Mutating a minibinder against a Tenacibaculum sensor of an ECF-type sigma factor

The starting design is a helical minibinder of 85 residues, modelled against a largely helical surface of its target, the sensor of an ECF-type sigma factor from Tenacibaculum. All structures and outcomes here are computed: a prediction, rather than an experiment, decides how each candidate fares.

Target sequence: MKKTILFLIVTFVVFTTYAQRPDKSKIMRAKKIAFITENLDLSEQEAEKFWPLYNKFDKAKRKLYKQEKEEIRNKIRSAGGLDNVSEDEAKRYLKLFHKIKASHEEIKASFHNDLLVFLSAKKVLKLEILEHRFNKNMIKRFKERRGRNRRNQ

Starting design: MDEEAIEEKLDRLLDILEDADPGSIEEFEERLDDFAEEVADDLSQEEIDALEEIVYEELDDPDVMPFEIMLVLSNFFEKVRRRRR

Predicted complex (target, then binder):
């Protein structure tokens, strides 16, 4: 009886931990949505068109990031760091890096062209500025959250 | 495992990352190299692994960190491990 109850408690804790991993990603996404919405001043009609296009772009961007991670960063890590990578391997990684960067610029250009159908070029350029600002804000907020947690513990 | 030691190193790493600037790459790398020696001296292998896991879980996202910085961070942890060996 006590073993069964302990097993259920452990299983519940494991389940809630796995459920929260998607929740962290959804929290990040919700924060980005709120930040862009507040700062880009999208009308309701603009927002209804914007977010499906943004989601398509974000999905493609994350696929390229995963490719860079798996085919370059993780390969270098498995070798024990950049100092342990042969010159021939480094040439291959550099070529792949440039190819992935070119692909990122292609998907970004396609995304911007789709936005220009209903957004001014000034608003699309402001979106680029806001993306950079969001990155800076997230590191700062992460530092503040961890500092607050230490003081409260 | 000393969670307070891990948190202290994390806080300092985040300070280094917050100040990172593309125009100051050399200074950024110098700070990481100096810090790698300190981390290797102060943390156990288990604590280094835990620190790395926290960093990747929280920062390894295209909306938070550029790939180039994550590559430098990955190399930093390998330098820490080599110094311990």
């Amino acid at each position: 009886m006590k073993k069964t109850i302990l097993f259920l408690i452990v299983t519940f804790v494991v389940f809630t931990t796995y459920a929260q991993r998607p929740d962290k990603s959804k929290i990040m996404r919700a924060k980005k949505i709120a930040f862009i919405t507040e700062n880009l001043d999208l009308s309701e009609q603009e927002a209804e068109k914007f977010w499906p296009l943004y989601n398509k772009f974000d999905k493609a961007k994350r696929k390229l990031y995963k490719q860079e991670k798996e085919e370059i960063r993780n390969k270098i890590r498995s070798a024990g760091g950049l100092d342990n990578v042969s010159e021939d391997e480094a040439k291959r990684y550099l070529k792949l890096f440039h190819k992935i960067k070119a692909s990122h610029e292609e998907i970004k250009a396609s995304f911007h062209n789709d936005l220009l159908v209903f957004l001014s070029a000034k608003k699309v350029l402001k979106l680029e500025i806001l993306e950079h600002r969001f990155n800076k804000n997230m590191i700062k907020r992460f530092k503040e959250r961890r500092g607050r947690n230490r003081r409260n513990q | 495992m000393d969670e307070e030691a891990i948190e202290e190193k994390l806080d300092r790493l985040l300070d280094i990352l917050e100040d990172a600037d593309p125009g100051s790459i050399e200074e950024f790398e110098e700070r990481l190299d100096d810090f790698a020696e300190e981390v290797a001296d102060d943390l156990s292998q288990e604590e280094i692994d835990a620190l790395e896991e926290i960093v990747y879980e929280e920062l390894d996202d295209p909306d938070v960190m550029p790939f180039e910085i994550m590559l430098v961070l990955s190399n930093f942890f390998e330098k820490v491990r080599r110094r311990r060996r």

The binder's first helix lies along target F142, K143, R146 and R150. Its loop at positions 60 to 65 sits among target M28, K32, R62, Y65 and M138, and its fourth helix runs from target F97 past R73 to D83. Each candidate is compared with the parent sequence, the best design up to that point. Mutated positions always belong to the binder, and the residues they contact to the target.

1. Changing D to L at position 61 and D to S at position 63 may render the binder far less potent than the parent sequence, by prediction. In the parent, D61 forms a salt bridge with target R62, and D63 with K32, K61 and R62. The candidate cannot be placed reliably, plausibly because this basic patch loses its acidic partners.

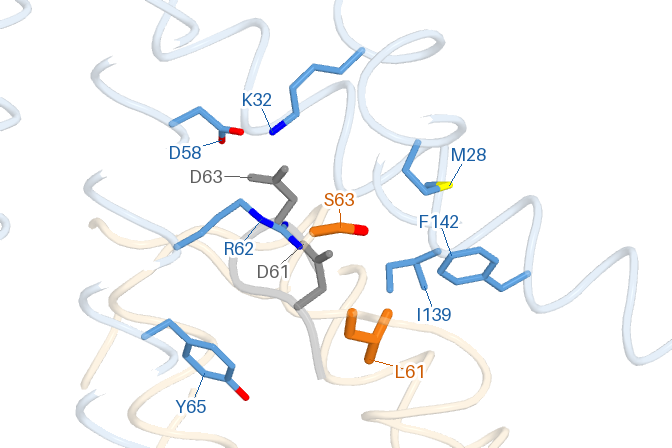
D to L at 61 and D to S at 63 near target K32, R62 and Y65, with old side chains gray, new ones orange and target residues blue. Each close-up shows one of several predicted models, with close polar atoms joined by dashes; the description keeps to bonds found in a majority of the models.

2. If E to I at position 18 and E to H at position 78 go ahead, the parent is predicted to be far outperformed. Position 18 gives up a salt bridge with target K143 to rest against I139 and K140, its backbone hydrogen bonding to K136. H78 keeps contact with target G81 and adds hydrogen bonds to D83 and the backbone of G80. Isoleucine suits a nonpolar neighbour, and histidine removes a negative charge near an aspartate, so either could contribute. Both are carried forward.

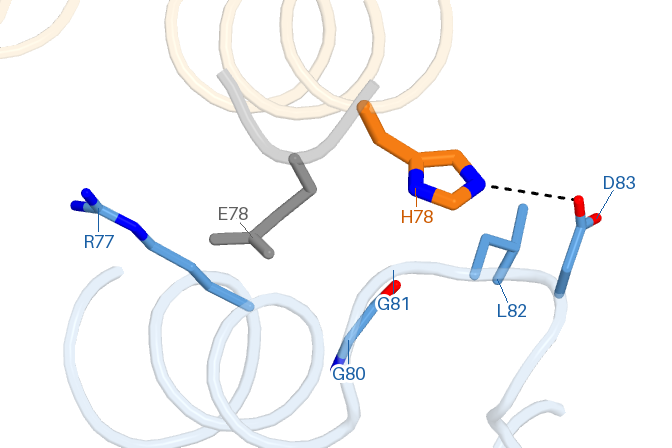
E to H at 78 beside target G80, G81 and D83.

3. Following I to R at position 54 and F to M at position 67, the binder is expected to bind much more weakly. No dependable pose emerges. In the parent, I54 lies against target R146, which would probably repel an arginine, while F67 nestles among Y65, E68, F97, I100 and K101, where flexible methionine may be a poor substitute for a ring.

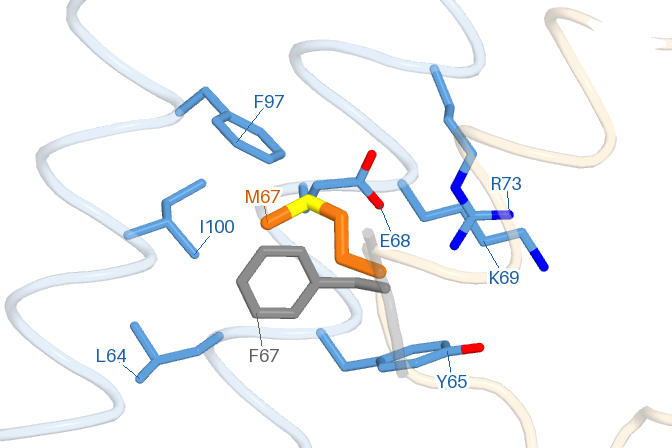
F to M at 67, laid onto the parent's pose, near target Y65, F97 and I100.

4. Mutating L to Q at position 14 and I to A at position 18 may leave predicted potency about equal to the parent's. The pose shifts: position 14 loses target F142, position 18 loses K140 and its backbone bond to K136, and both still touch I139. New contacts from the binder's loop to target Y65 and R73 may compensate. The parent is retained.

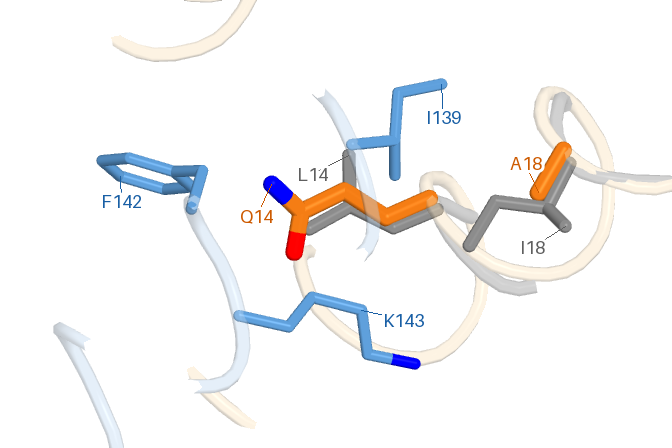
L to Q at 14 and I to A at 18 near target I139, F142 and K143, with the old binder laid onto the new pose.

5. With L to D at position 17, F to V at position 67 and E to Q at position 68, the parent is predicted to be much the better binder. D17 gains a salt bridge with target K136, but the backbone bonds from binder positions 18 and 20 to that lysine disappear. V67 no longer reaches target F97, I100 or K101, and Q68 only grazes F97. Leaving this hydrophobic site underfilled is a likely cost.

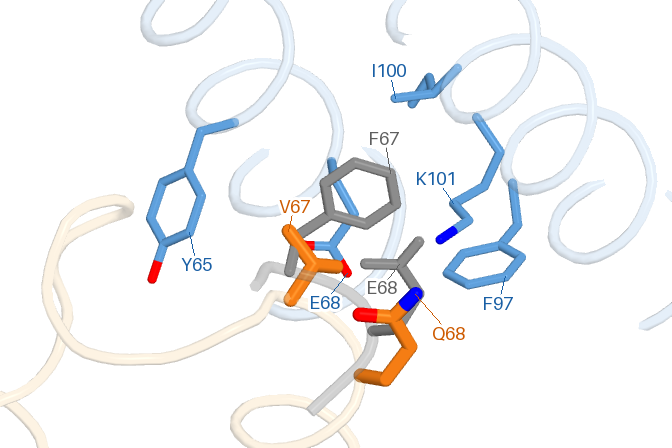
F to V at 67 and E to Q at 68 near target Y65, F97 and K101.

6. After A to I at position 20 and P to Y at position 62, modelled binding is far weaker. The parent's A20 bonds to target K136 through its backbone, and P62 fits against R62 and Y65. The candidate's placement is uncertain; larger side chains may crowd these sites, and losing proline may loosen the loop.

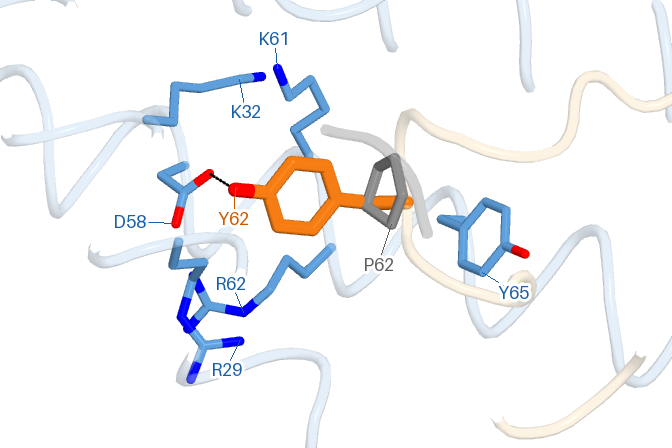
P to Y at 62 near target K61, R62 and Y65.

7. Together, D to S at position 11, V to I at position 64 and L to F at position 71 may render the binder more potent in the prediction. S11 forfeits a salt bridge with target K143, but I64 adds I139 to its contacts with M28 and M138. F71 keeps target F97 and trades R73 for I72 and I76. Fuller hydrophobic packing is a reasonable explanation, though no mutation is tested alone. All three enter the parent sequence.

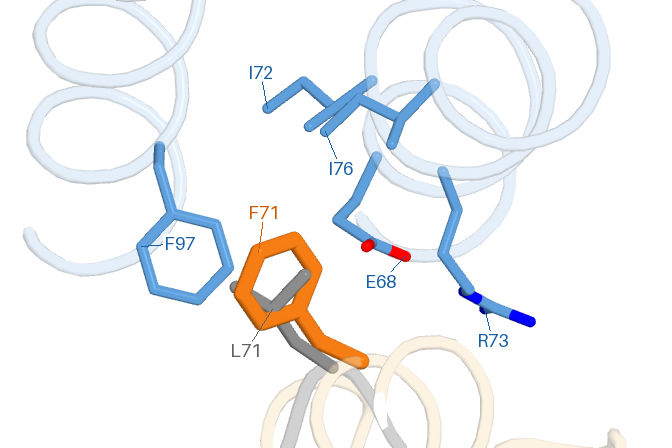
L to F at 71 among target I72, I76 and F97.

8. If E to H at position 3, L to Y at position 14 and E to Y at position 58 are introduced, the parent is expected to bind far better. No convincing complex is modelled. E3 has no lasting contact to lose, but L14 sits against target I139, F142 and K143, where tyrosine may be too bulky, and replacing E58 removes a salt bridge with K24.

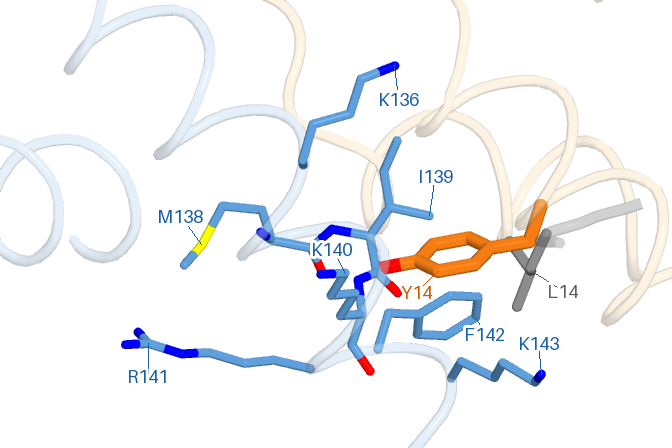
L to Y at 14, laid onto the parent's pose, near target I139, F142 and K143.

9. Following E to Q at position 7 and M to R at position 65, predicted binding is much weaker. Q7 still touches target R150 but loses the salt bridge with R146. The binder's new R65 meets target I139 as methionine did, while bringing a charge to a nonpolar spot. Both mutations make the binder more positive, which probably suits this basic surface poorly.

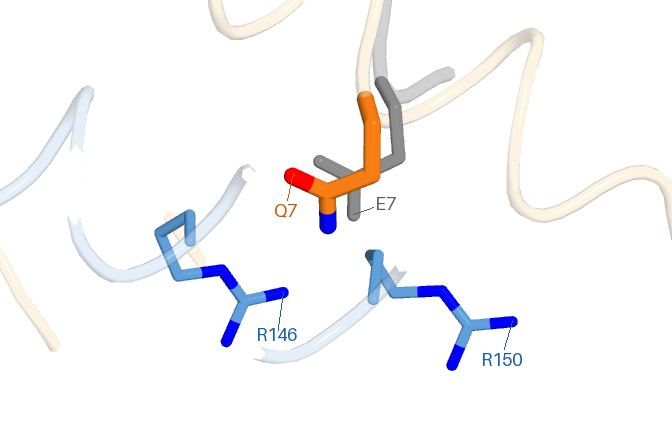
E to Q at 7 beside target R146 and R150.

10. Changing I to M at position 54, I to V at position 64 and F to R at position 71 may lower predicted potency relative to the parent. M54 largely withdraws from target F142 and R146, V64 loses I139, and R71 keeps F97 but loses I72 and I76. Thinner packing at these sites seems to outweigh gains elsewhere, including a salt bridge from binder E58 to target R145.

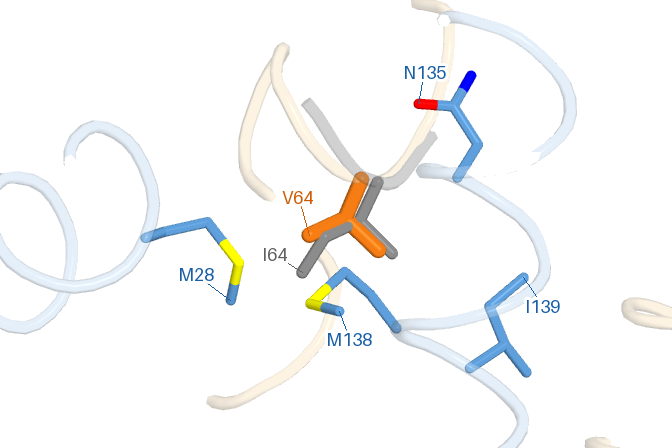
I to V at 64 near target M28, M138 and I139.

11. If L to A at position 14 and M to V at position 65 go ahead, the parent is predicted to be outperformed. Both positions lose target I139, but A14 retains F142 and K143, and the backbone of V65 hydrogen bonds to target Y65. Binder E7 now reaches target N149, and E4 reaches Q153. Smaller side chains may let the binder settle more favorably, although the contacts do not show which mutation matters. Both are carried forward.

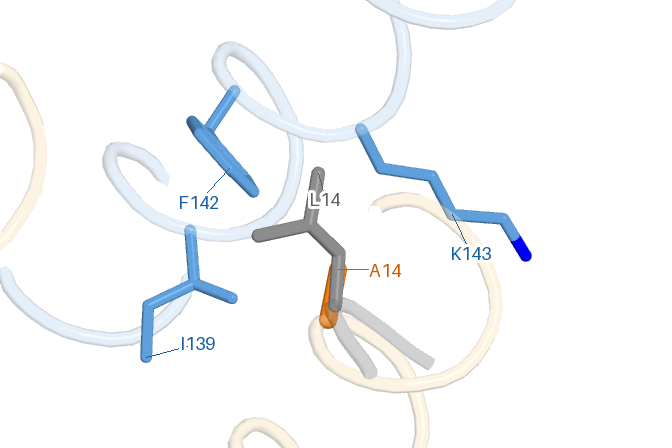
L to A at 14 near target I139, F142 and K143.

12. After D to L at position 15, D to S at position 60 and F to Y at position 67, the binder is expected to bind more weakly. L15 loses a salt bridge with target K143. S60 replaces salt bridges with K69 and R73, and a hydrogen bond to Y65, with a hydrogen bond to R73. Y67 stays against target Y65 and F97, exchanging I100 and K101 for H104. The lost charge pairs are a plausible cause.

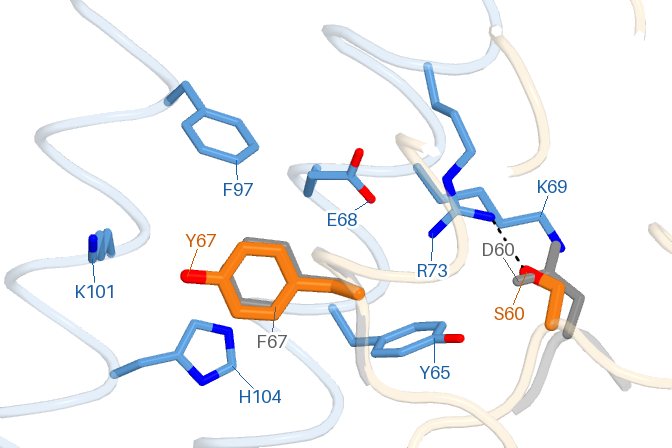
D to S at 60 and F to Y at 67 near target Y65, K69, R73 and F97.

13. Mutating F to Y at position 67 and R to K at position 82 may leave the binder about as potent as the parent, as modelled. Y67 makes the same contacts as in the previous candidate, and K82 preserves the salt bridge with target D83. Tyrosine thus appears tolerated, which points to the aspartate replacements as the source of the previous loss. Neither mutation is kept.

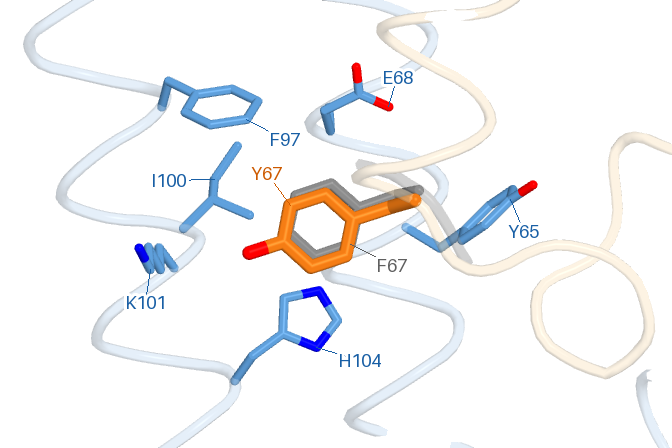
F to Y at 67 near target Y65, F97 and H104.

14. With A to V at position 50 and D to E at position 61, the parent is predicted to be roughly matched. Position 50 has no persistent target contact in either form. E61 keeps the salt bridge with target R62 and the backbone bond to Y65, and also touches M28. Either acid seems to serve, and the parent stands.

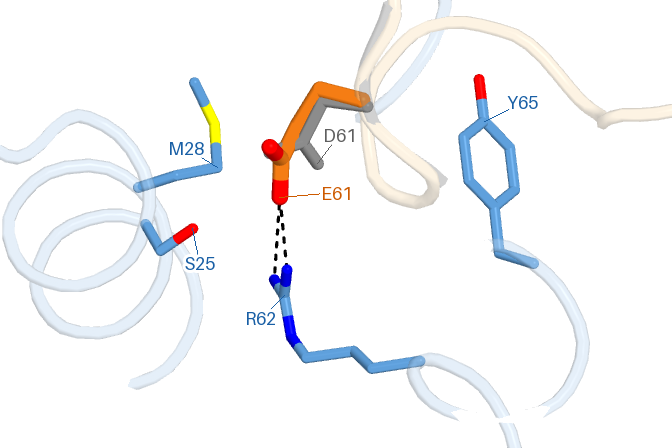
D to E at 61 near target M28, R62 and Y65.

15. Following E to F at position 58 and L to E at position 59, computed binding is far weaker, with no trustworthy pose. In the parent both residues touch target F142, and E58 pairs with R145 and R146. The mutations reverse the order of acid and hydrophobe, probably breaking those pairs and pressing a charge against an aromatic ring.

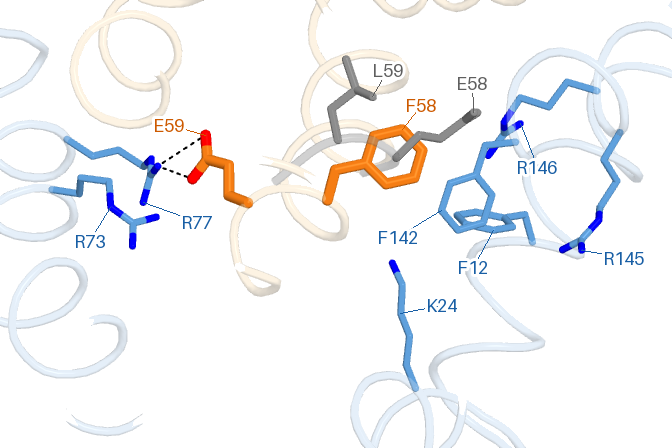
E to F at 58 and L to E at 59 near target F142, R145 and R146.

16. Changing E to Y at position 4, E to D at position 7 and L to Y at position 59 may make the binder less potent, by prediction. Y4 trades a backbone bond to target Q153 for contact with R150. D7 pairs with R150 but loses R146 and N149, suggesting that length matters here as well as charge. Y59 adds target I139, while binder L10 loses F142.

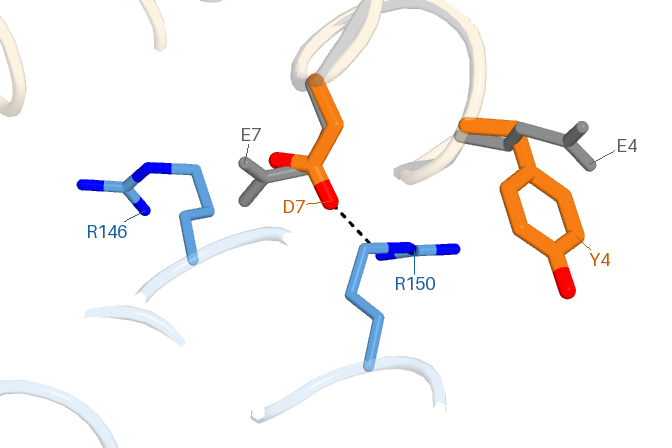
E to Y at 4 and E to D at 7 near target R146 and R150, with the old binder laid onto the new pose.

17. If E to I at position 58 and V to K at position 65 are made, the parent is expected to remain far the better binder. The candidate has no well-defined placement. Isoleucine cannot pair with target R145 and R146 as E58 does, and lysine, like the earlier arginine at position 65, adds positive charge facing a basic target. Either could be responsible.

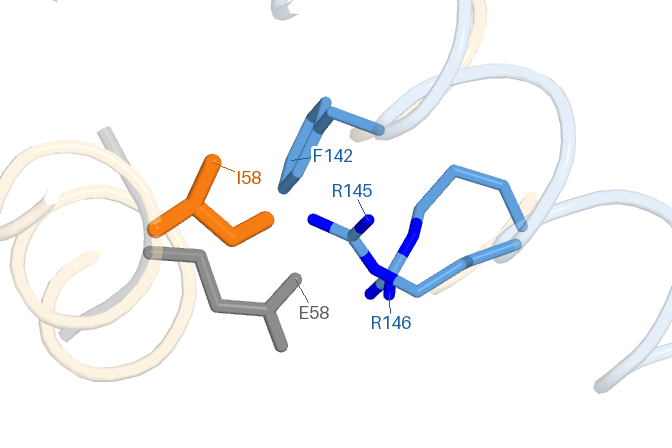
E to I at 58, laid onto the parent's pose, near target F142, R145 and R146.

18. After E to W at position 7 and M to E at position 70, predicted binding is much weaker, and the pose is unresolved. Tryptophan cannot reproduce the salt bridge from E7 to target R146 and may crowd N149 and R150. M70 lies along target R73; glutamate could in principle pair with that arginine, but offers less nonpolar surface.

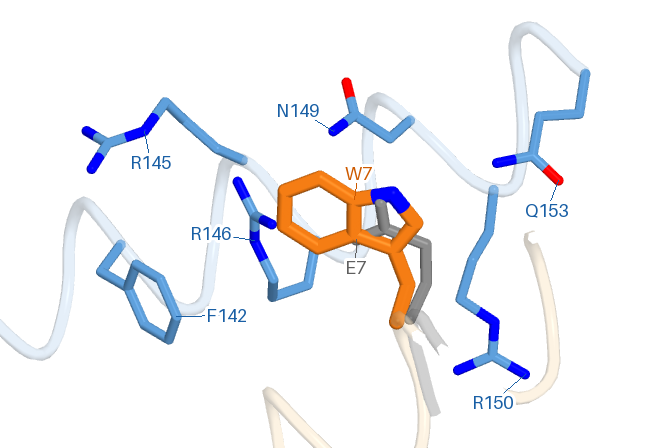
E to W at 7, laid onto the parent's pose, near target R146, N149 and R150.

19. Mutating E to K at position 3 and Y to H at position 56 may leave predicted potency about the same as the parent's. Position 3 only brushes target Q153 with either charge, while H56 keeps the contact with R77 and adds a hydrogen bond to it. Both sites seem tolerant, and the parent is retained.

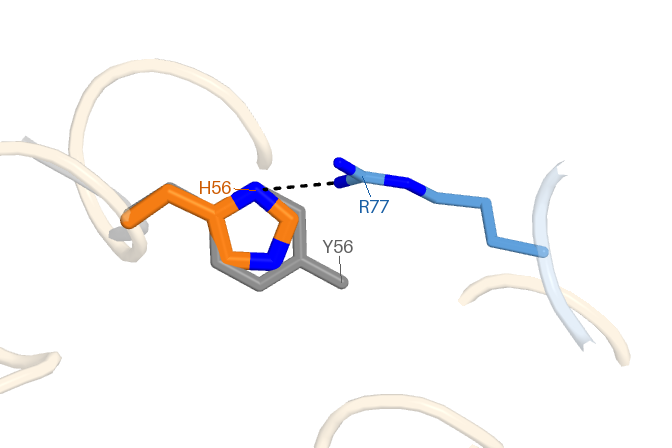
Y to H at 56 beside target R77.

The best design overall is candidate 11, which is predicted to bind far better than the start and has a confidently modelled interface. It differs from the start by S11, A14, I18, I64, V65, F71 and H78.

Final design: MDEEAIEEKLSRLADILIDADPGSIEEFEERLDDFAEEVADDLSQEEIDALEEIVYEELDDPDIVPFEIMFVLSNFFHKVRRRRR

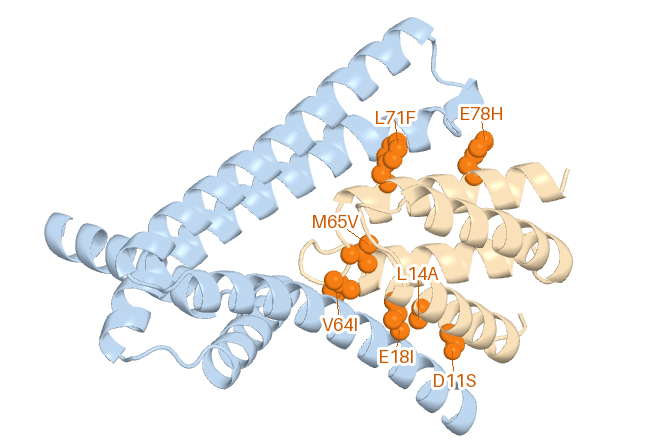
The final complex, with the target pale blue, the binder pale orange and side chains that differ from the start as orange spheres.

Because mutations come in groups, the preferences of individual positions are inferences. The predictions favor acids facing the target's basic residues: glutamate at binder position 7 for R146, glutamate at 58 for R145 and R146, and acids at 15 for K143, at 60 for K69 and R73, and at 61 and 63 for the patch around R62.

They also favor well-fitted hydrophobic side chains: an aromatic ring at binder position 67 between target Y65 and F97, phenylalanine at 71 against I72, I76 and F97, isoleucine at 64 against M28 and M138, and I54 and L59 against F142. Compact residues do well at binder positions 14 and 65, as does the combination of I18 near target I139 with H78 near D83. The changes to avoid, on these predictions, are removing the paired acids, adding positive charge at binder positions 54, 65 or 71, giving up the ring at 67, and introducing bulky aromatics at 7, 14, 58 or 62.